The target was a DUF4279 domain-containing protein from Rhizobiaceae.

Target sequence: MKTLRVYGSLETVLPFDLRDFLQLLAPLSLTASWRVSAVDAGYSWFDATGPGGDVLEKMARSGEAVSGRELAAVAQDTLQVIWGEFSGSLPAISDELWVRIRAIDSTFYEVTTADETVVEKIEATFDGVRRFDEVWKPFLGDGDTAVP

Starting minibinder: MSPYEASVRLKALVVIKNRGYMDARTVERLRRSYEAYARFHGVEVTPESIARFERDAAREVERLLAERR

Co-folded model of the target and the binder:
């Protein structure tokens, strides 16, 4: 598994959103099965704006798998995903995670995948890509002692 | 520009994009933003530091809107 963080300028809002990642990873992203959830179970933060954002919030509450085509359509109507997690699988191949996309506080997107094609596409497309050994964690430093 | 100042500016721009003013949902969003910032930079979250961030973000929203007029 590799984890990529995709930044914009810290002085401007991100010039990309969930829709851009789904479009980049098409056609597999459209045939994939997706689950929408809050980013961190301890601080169950899901937040998205625009008409699509309301639909994403409902998806996050239900926890039901949705098609990539439906997710992409909803993402087109979404103004901004501020906090959200989108976990994609390819059921015809495996029940394993194919790619996880996380919006972190409108500051960066995080992509976790073992698929080298996904890694290559992201690194070729975005300027602000950094590699990490682990996902972003809400409890920095000393594990369980962080105060909310 | 410090990491704190950059975060204030970024969140002010997010407020402008989504609402343009400080309603209750926007204030909650800013609180969550500060908590994320504090965790990333290893700083303490207190009622005082949250209130300061919210105030700084609100000031920056006003500044940016005035700049665009």

Every structure and binding effect described here was computed, not measured.

## Variant 1: positions 10, 13 and 35

In our computational screen, changing the binder's Leu10 to Arg, Leu13 to Glu and Glu35 to Leu was predicted to weaken binding greatly relative to the starting design, our first reference. Leu10 and Leu13 had rested against the target's Thr107 and Thr12, respectively. The variant could not be placed reliably, so there were no new contacts to explain the loss.

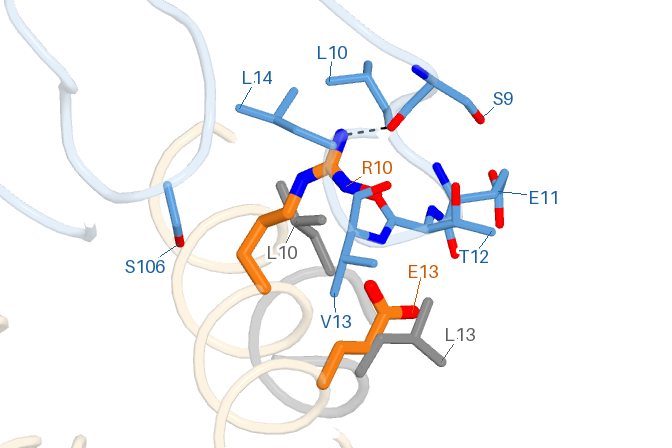
Leu10 to Arg and Leu13 to Glu near target Thr12 and Ser106, with old side chains gray, new ones orange and target residues blue. Dashes in these pictures mark polar contacts in a single prediction; the description keeps to bonds found in a majority of the models.

## Variant 2: positions 10, 11 and 14

The variant with Leu10 to Phe, Lys11 to His and Val14 to Ile seemed, in the model, to bind less strongly than the reference. The larger hydrophobic side chains found extra packing, but the binder shifted. His11 hydrogen-bonded to the target's Asp105 without lysine's salt bridge. Histidine is mostly uncharged at neutral pH, so lost charge pairing may have contributed.

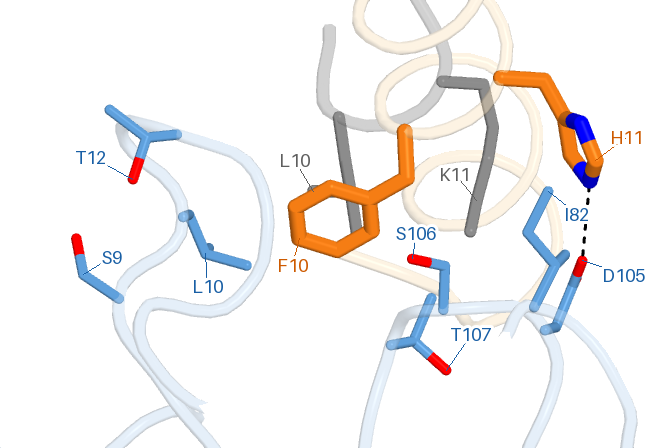
Leu10 to Phe and Lys11 to His near target Thr12, Asp105 and Thr107.

## Variant 3: positions 9, 14 and 39

For this binder, Arg9 to His, Val14 to Tyr and Arg39 to Trp severely hindered predicted binding. Arg39 had lain along the target's Pro138, Phe139 and Leu140, while the other two residues only grazed the surface. No dependable bound structure emerged, leaving the cause unresolved.

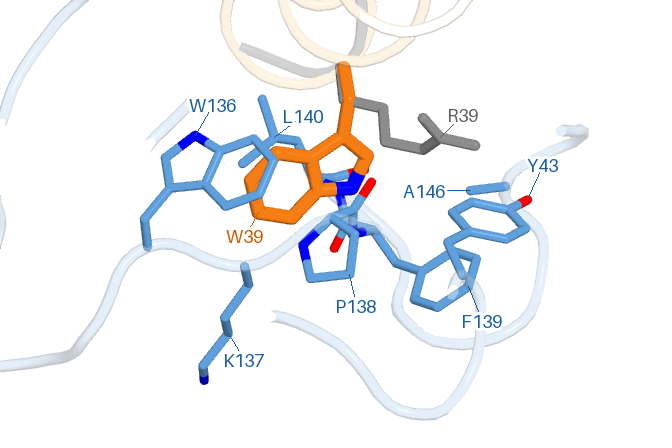
Arg39 to Trp near target Pro138, Phe139 and Leu140, with the variant laid onto the earlier design's pose.

## Variant 4: positions 10, 35 and 36

Together, Leu10 to Arg, Glu35 to Leu and Ala36 to Phe were predicted to strengthen binding. Arg10 made only glancing contact, but Leu35 met the target's Trp45, where glutamate had found no lasting partner. Ala36 had touched the target's Trp83 and Trp136; phenylalanine reached Trp83, Ile104, Asp105 and Phe108. Better coverage of this largely hydrophobic surface plausibly helped, though no replacement was isolated. This variant became the reference.

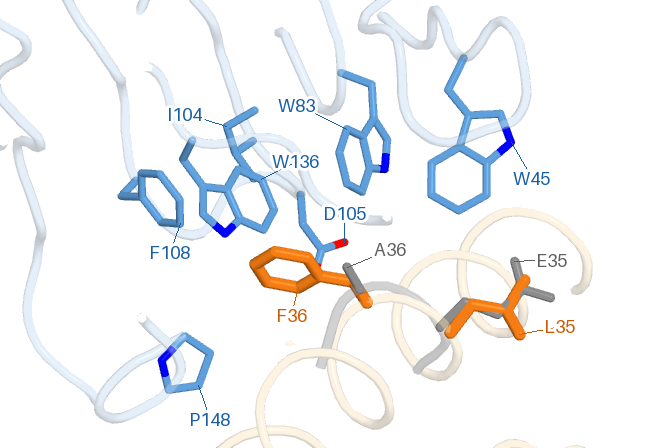
Ala36 to Phe and Glu35 to Leu near target Trp45, Trp83 and Phe108.

## Variant 5: positions 11 and 40

With Lys11 to Arg and Phe40 to Tyr, the modelled binder seemed to bind far less strongly than the reference. Arg11 preserved the salt bridge to the target's Asp105, while Tyr40 gave up phenylalanine's contact with the target's Pro148. The binder's Lys17 also left the target's Leu79. These modest changes did not readily explain so large a drop.

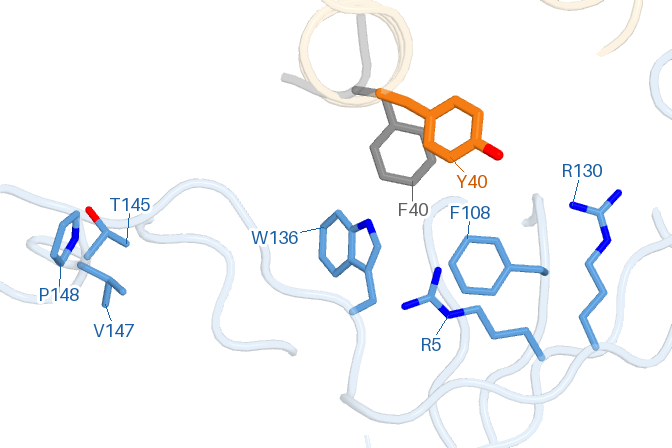
Phe40 to Tyr near target Trp136 and Pro148.

## Variant 6: positions 10, 35 and 36

Changing Arg10 to Asn, Leu35 to Arg and Phe36 to Ala greatly hindered computed binding. Arg35 lost hold of the target's Trp45, and Ala36 no longer reached its Ile104, Asp105 or Phe108. Asn10 hydrogen-bonded to the target's Thr107, but the whole binder moved. Removing two neighboring hydrophobic side chains at once may have loosened the second helix's grip.

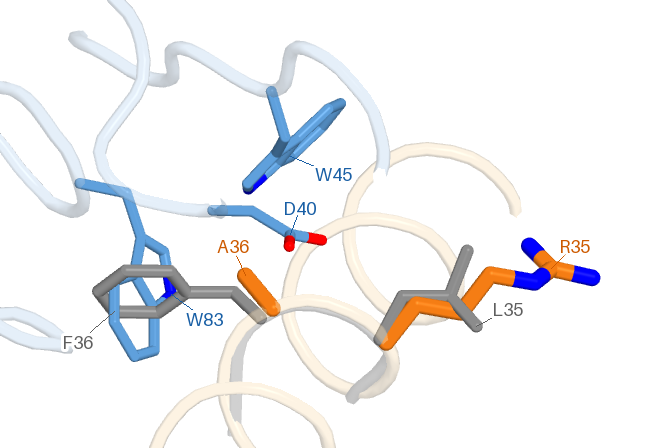
Phe36 to Ala and Leu35 to Arg near target Trp45 and Trp83, with the old binder laid onto the new pose.

## Variant 7: positions 13 and 14

In our screen, Leu13 to His with Val14 to Lys was predicted to weaken binding sharply. His13 stayed against the target's Thr12. Where valine had made little contact, Lys14 bonded to the target's Asp105 and Ser106, while the binder's Lys11 lost its hydrogen bonds to both. The two lysines may have competed for one site.

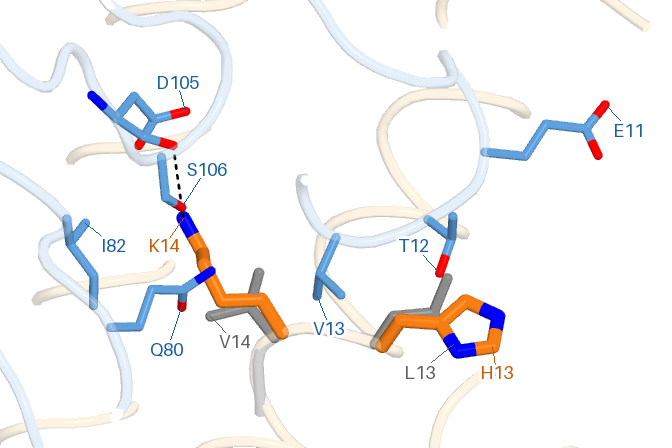
Val14 to Lys and Leu13 to His near target Thr12, Asp105 and Ser106.

## Variant 8: positions 13, 17 and 40

The variant carrying Leu13 to Glu, Lys17 to Phe and Phe40 to Glu appeared in the predictions to bind more strongly than the reference. Glu13 only brushed the target's Thr12, where leucine had packed. Phe17 lay against the target's Val13 and Leu79, nonpolar partners that probably suited a ring better than a charged lysine. Glu40 traded packing against the target's Pro148 for a hydrogen bond to its Trp136. All three replacements passed into the new reference.

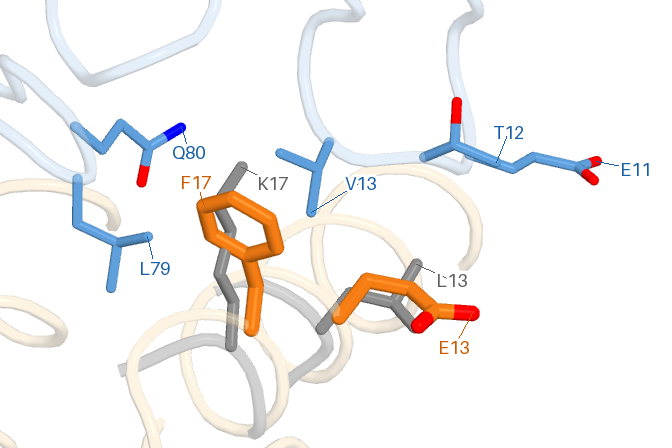
Lys17 to Phe and Leu13 to Glu near target Thr12, Val13 and Leu79.

## Variant 9: positions 17, 32 and 50

For this binder, Phe17 to Lys, Arg32 to Pro and Ile50 to Val badly hindered predicted binding. Positions 17 and 32 kept their partners and position 50 lost only faint contacts, but the binder's Lys11 shed its hydrogen bonds. Proline lacks the backbone hydrogen that helices rely on, so it may have distorted the second helix. Returning a charge to position 17 could have added to the cost.

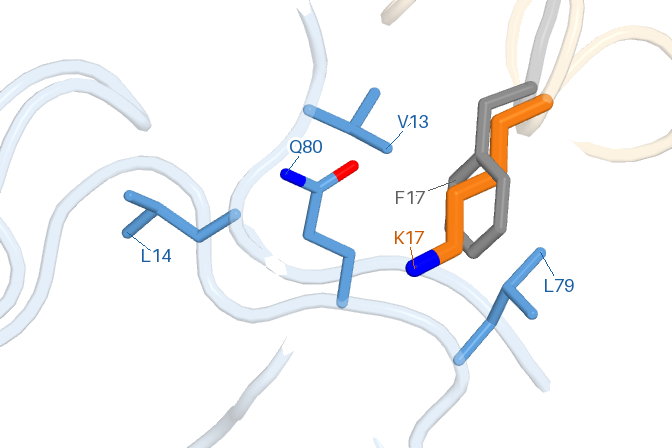
Phe17 to Lys near target Val13 and Leu79.

## Variant 10: positions 39 and 54

Arg39 to His with Glu54 to Ile was predicted to strengthen binding. His39 retained contact with the target's Phe139 but gave up arginine's hydrogen bonds to the nearby target backbone. Position 54, on the third helix, had no stable target partner before or after. The contacts therefore did not explain the gain, which might have arisen within the binder's own fold. This variant became the reference.

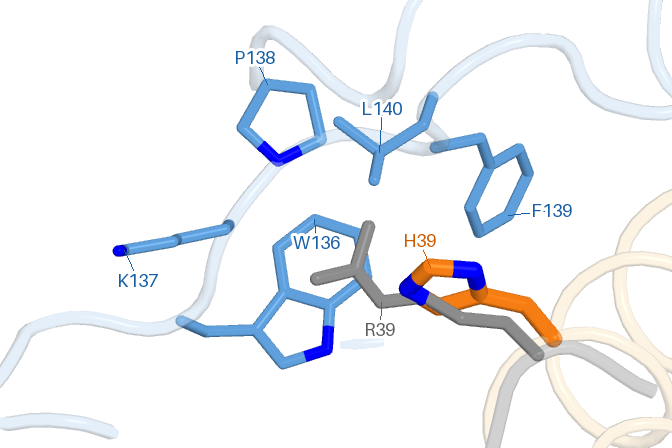
Arg39 to His near target Lys137, Pro138 and Phe139.

## Variant 11: positions 10, 36 and 39

After changing Arg10 to Leu, Phe36 to Ala and His39 to Arg, modelled binding seemed about as strong as the reference's. Leu10 still touched the target's Glu11 and Thr12, and Arg39 its Phe139. Ala36 surrendered most of the ring's packing, suggesting that a large side chain there was dispensable in this combination. The reference stayed as it was.

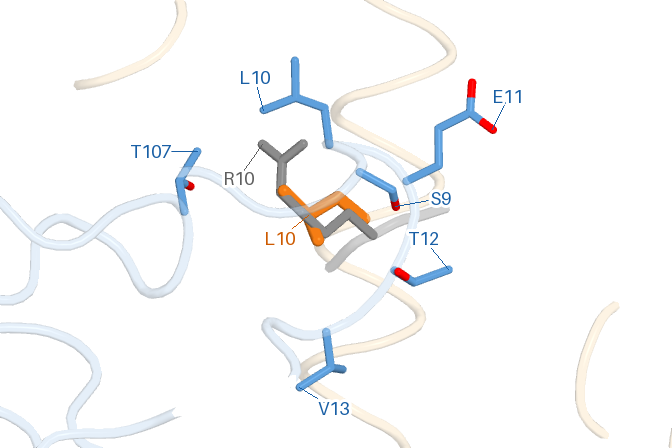
Arg10 to Leu near target Glu11 and Thr12.

## Variant 12: positions 9 and 32

Here, Arg9 to Tyr and Arg32 to Tyr strongly hindered computed binding. The tyrosines kept the arginines' respective target partners, Glu11 and Trp45, while other contacts rearranged: the binder's Lys11 released the target's Thr107, and binder Arg29 left target Ile82. Removing positive charge beside an acidic surface may have mattered, although neither replaced arginine had formed a salt bridge to it.

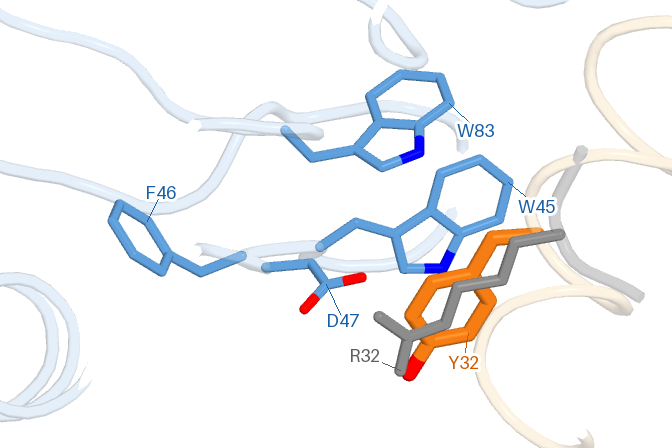
Arg32 to Tyr near target Trp45 and Asp47.

## Variant 13: positions 25 and 36

In our screen, Arg25 to Val with Phe36 to Tyr was predicted to leave binding essentially unchanged. Tyr36 reached the same target residues as phenylalanine, so the site apparently had room for a hydroxyl. Val25 lost the salt bridge to the target's Asp47 and the hydrogen bond to its Ala48, perhaps tolerably because the binder's Arg29 still paired with Asp47. Neither replacement was kept.

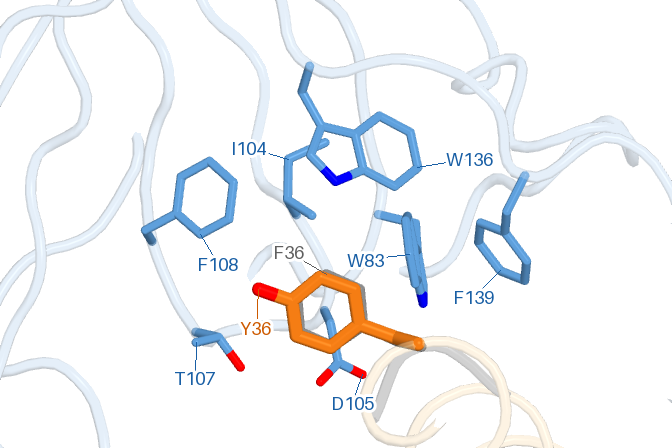
Phe36 to Tyr near target Trp83, Phe108 and Trp136.

## Variant 14: positions 1, 6 and 17

The variant with Met1 to Asn, Ala6 to Arg and Phe17 to Met seemed, by prediction, to bind about as strongly as the reference. Arg6 picked up contact with the target's Glu11 as position 1 largely let go. Met17 covered the target's Val13, Leu79 and Gln80, suggesting that nonpolar character mattered more there than a ring. The reference was retained.

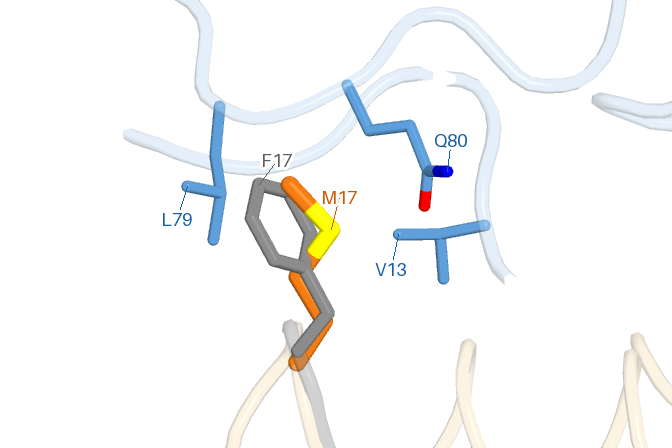
Phe17 to Met near target Val13, Leu79 and Gln80.

## Variant 15: positions 13 and 31

For this binder, Glu13 to Asp with Arg31 to Ile was roughly neutral for predicted binding. Asp13 stayed on the target's Thr12 and added a hydrogen bond to the backbone of its Val13. Ile31 lost arginine's bonds to the target's terminal Val147 and Pro148. Gain and loss may have cancelled, or both may have been minor. Neither replacement went forward.

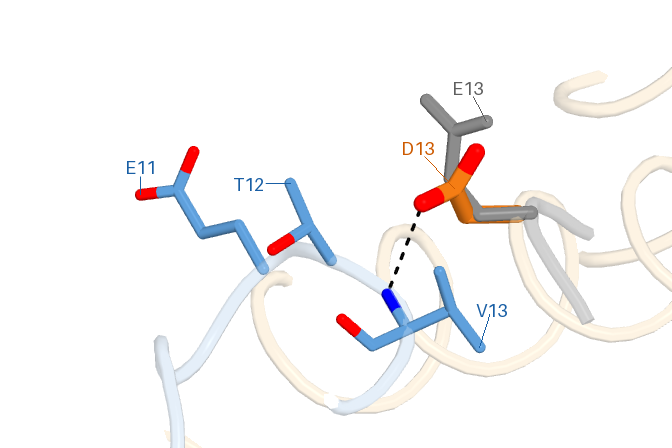
Glu13 to Asp near target Glu11, Thr12 and Val13.

## Variant 16: positions 11, 33 and 39

Lys11 to Val, Ser33 to Thr and His39 to Phe were together predicted to weaken binding. Thr33 kept the hydrogen bond to the target's Asp105, and Phe39 lay against its Pro138 and Phe139. Short, nonpolar Val11, however, lost all of lysine's bonds to the target's Asp105, Ser106 and Thr107. The binder's Arg10 took over some of them, apparently without making up the difference.

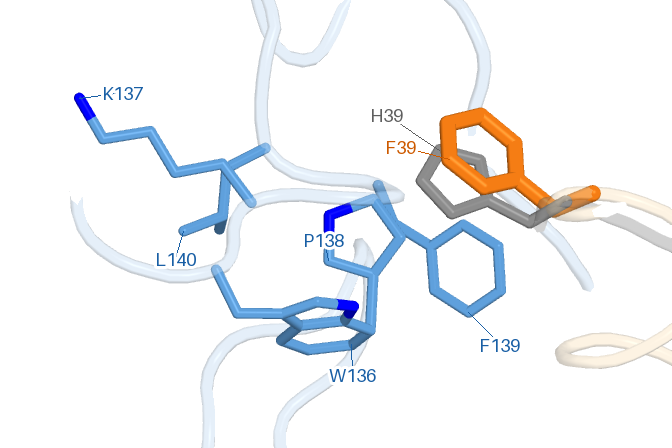
His39 to Phe near target Pro138 and Phe139.

## Variant 17: positions 29 and 31

With Arg29 to Lys and Arg31 to Phe, the modelled binder seemed to bind less strongly than the reference. Lys29 kept the salt bridge to the target's Asp47 but no longer covered its Ile82, and Phe31 lost the bonds to the target's tail. The binder's Arg25 also lost its bonds. Since removing Arg31 had been tolerated earlier, position 29 was a plausible cause, though phenylalanine itself could have contributed.

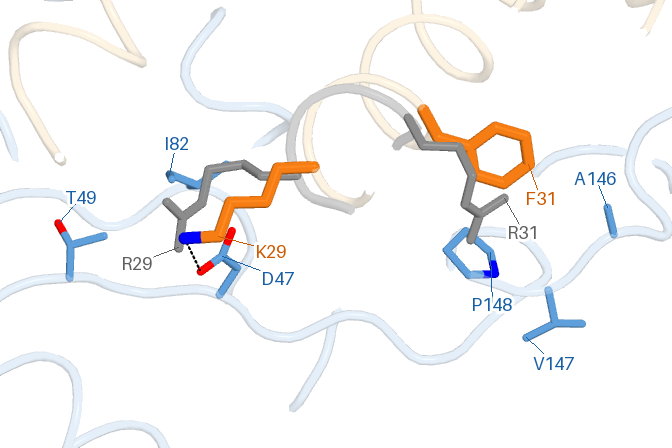
Arg29 to Lys and Arg31 to Phe near target Asp47, Ile82, Val147 and Pro148.

## The design and its interface

The best design overall was variant 10, predicted to bind far more strongly than the start. Its accumulated replacements gave it Arg10, Glu13, Phe17, Leu35, Phe36, His39, Glu40 and Ile54.

Final sequence: MSPYEASVRRKAEVVIFNRGYMDARTVERLRRSYLFYAHEHGVEVTPESIARFIRDAAREVERLLAERR

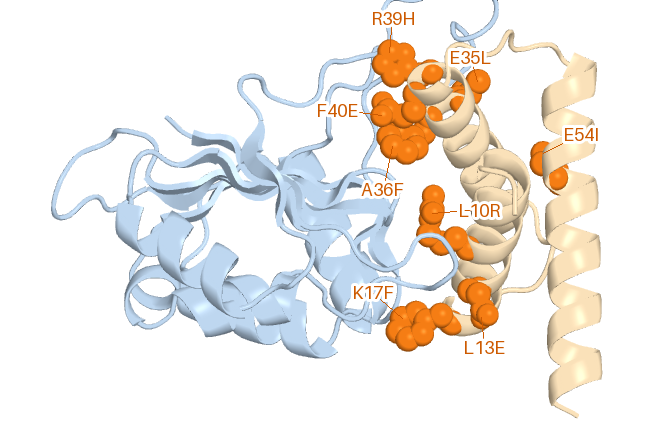
The whole final complex, with the target pale blue, the binder pale orange and side chains that differ from the start as orange spheres.

So what did this target want from a binder? On the first helix, the predictions favored lysine at position 11, bonded to the target's Asp105, Ser106 and Thr107. Every variant replacing it fared worse, although each carried other replacements too. They also favored a hydrophobic residue at 17, phenylalanine or methionine, against the target's Val13 and Leu79. The binder's Asn18 hydrogen-bonded to the target's Thr49 and Gln80, but was never varied.

On the second helix, the favored designs held Arg29 against the target's Asp47 and Ile82, Ser33 against its Asp105, and Arg32 and Leu35 against its Trp45. Phenylalanine or tyrosine at 36 covered the surface around the target's Trp83, although alanine sufficed in one combination. The binder's His39, Glu40 and Ile54 arrived in favorable groups, with their individual value unresolved, while the bonds made by its Arg25, Arg31 and Glu40 could each be lost without a net predicted cost.

Finally, the predictions disfavored combinations that put lysine or a bulkier residue in place of the binder's Val14, proline or tyrosine at 32, or lysine at 29, and one that stripped the hydrophobic bulk from 35 and 36 together.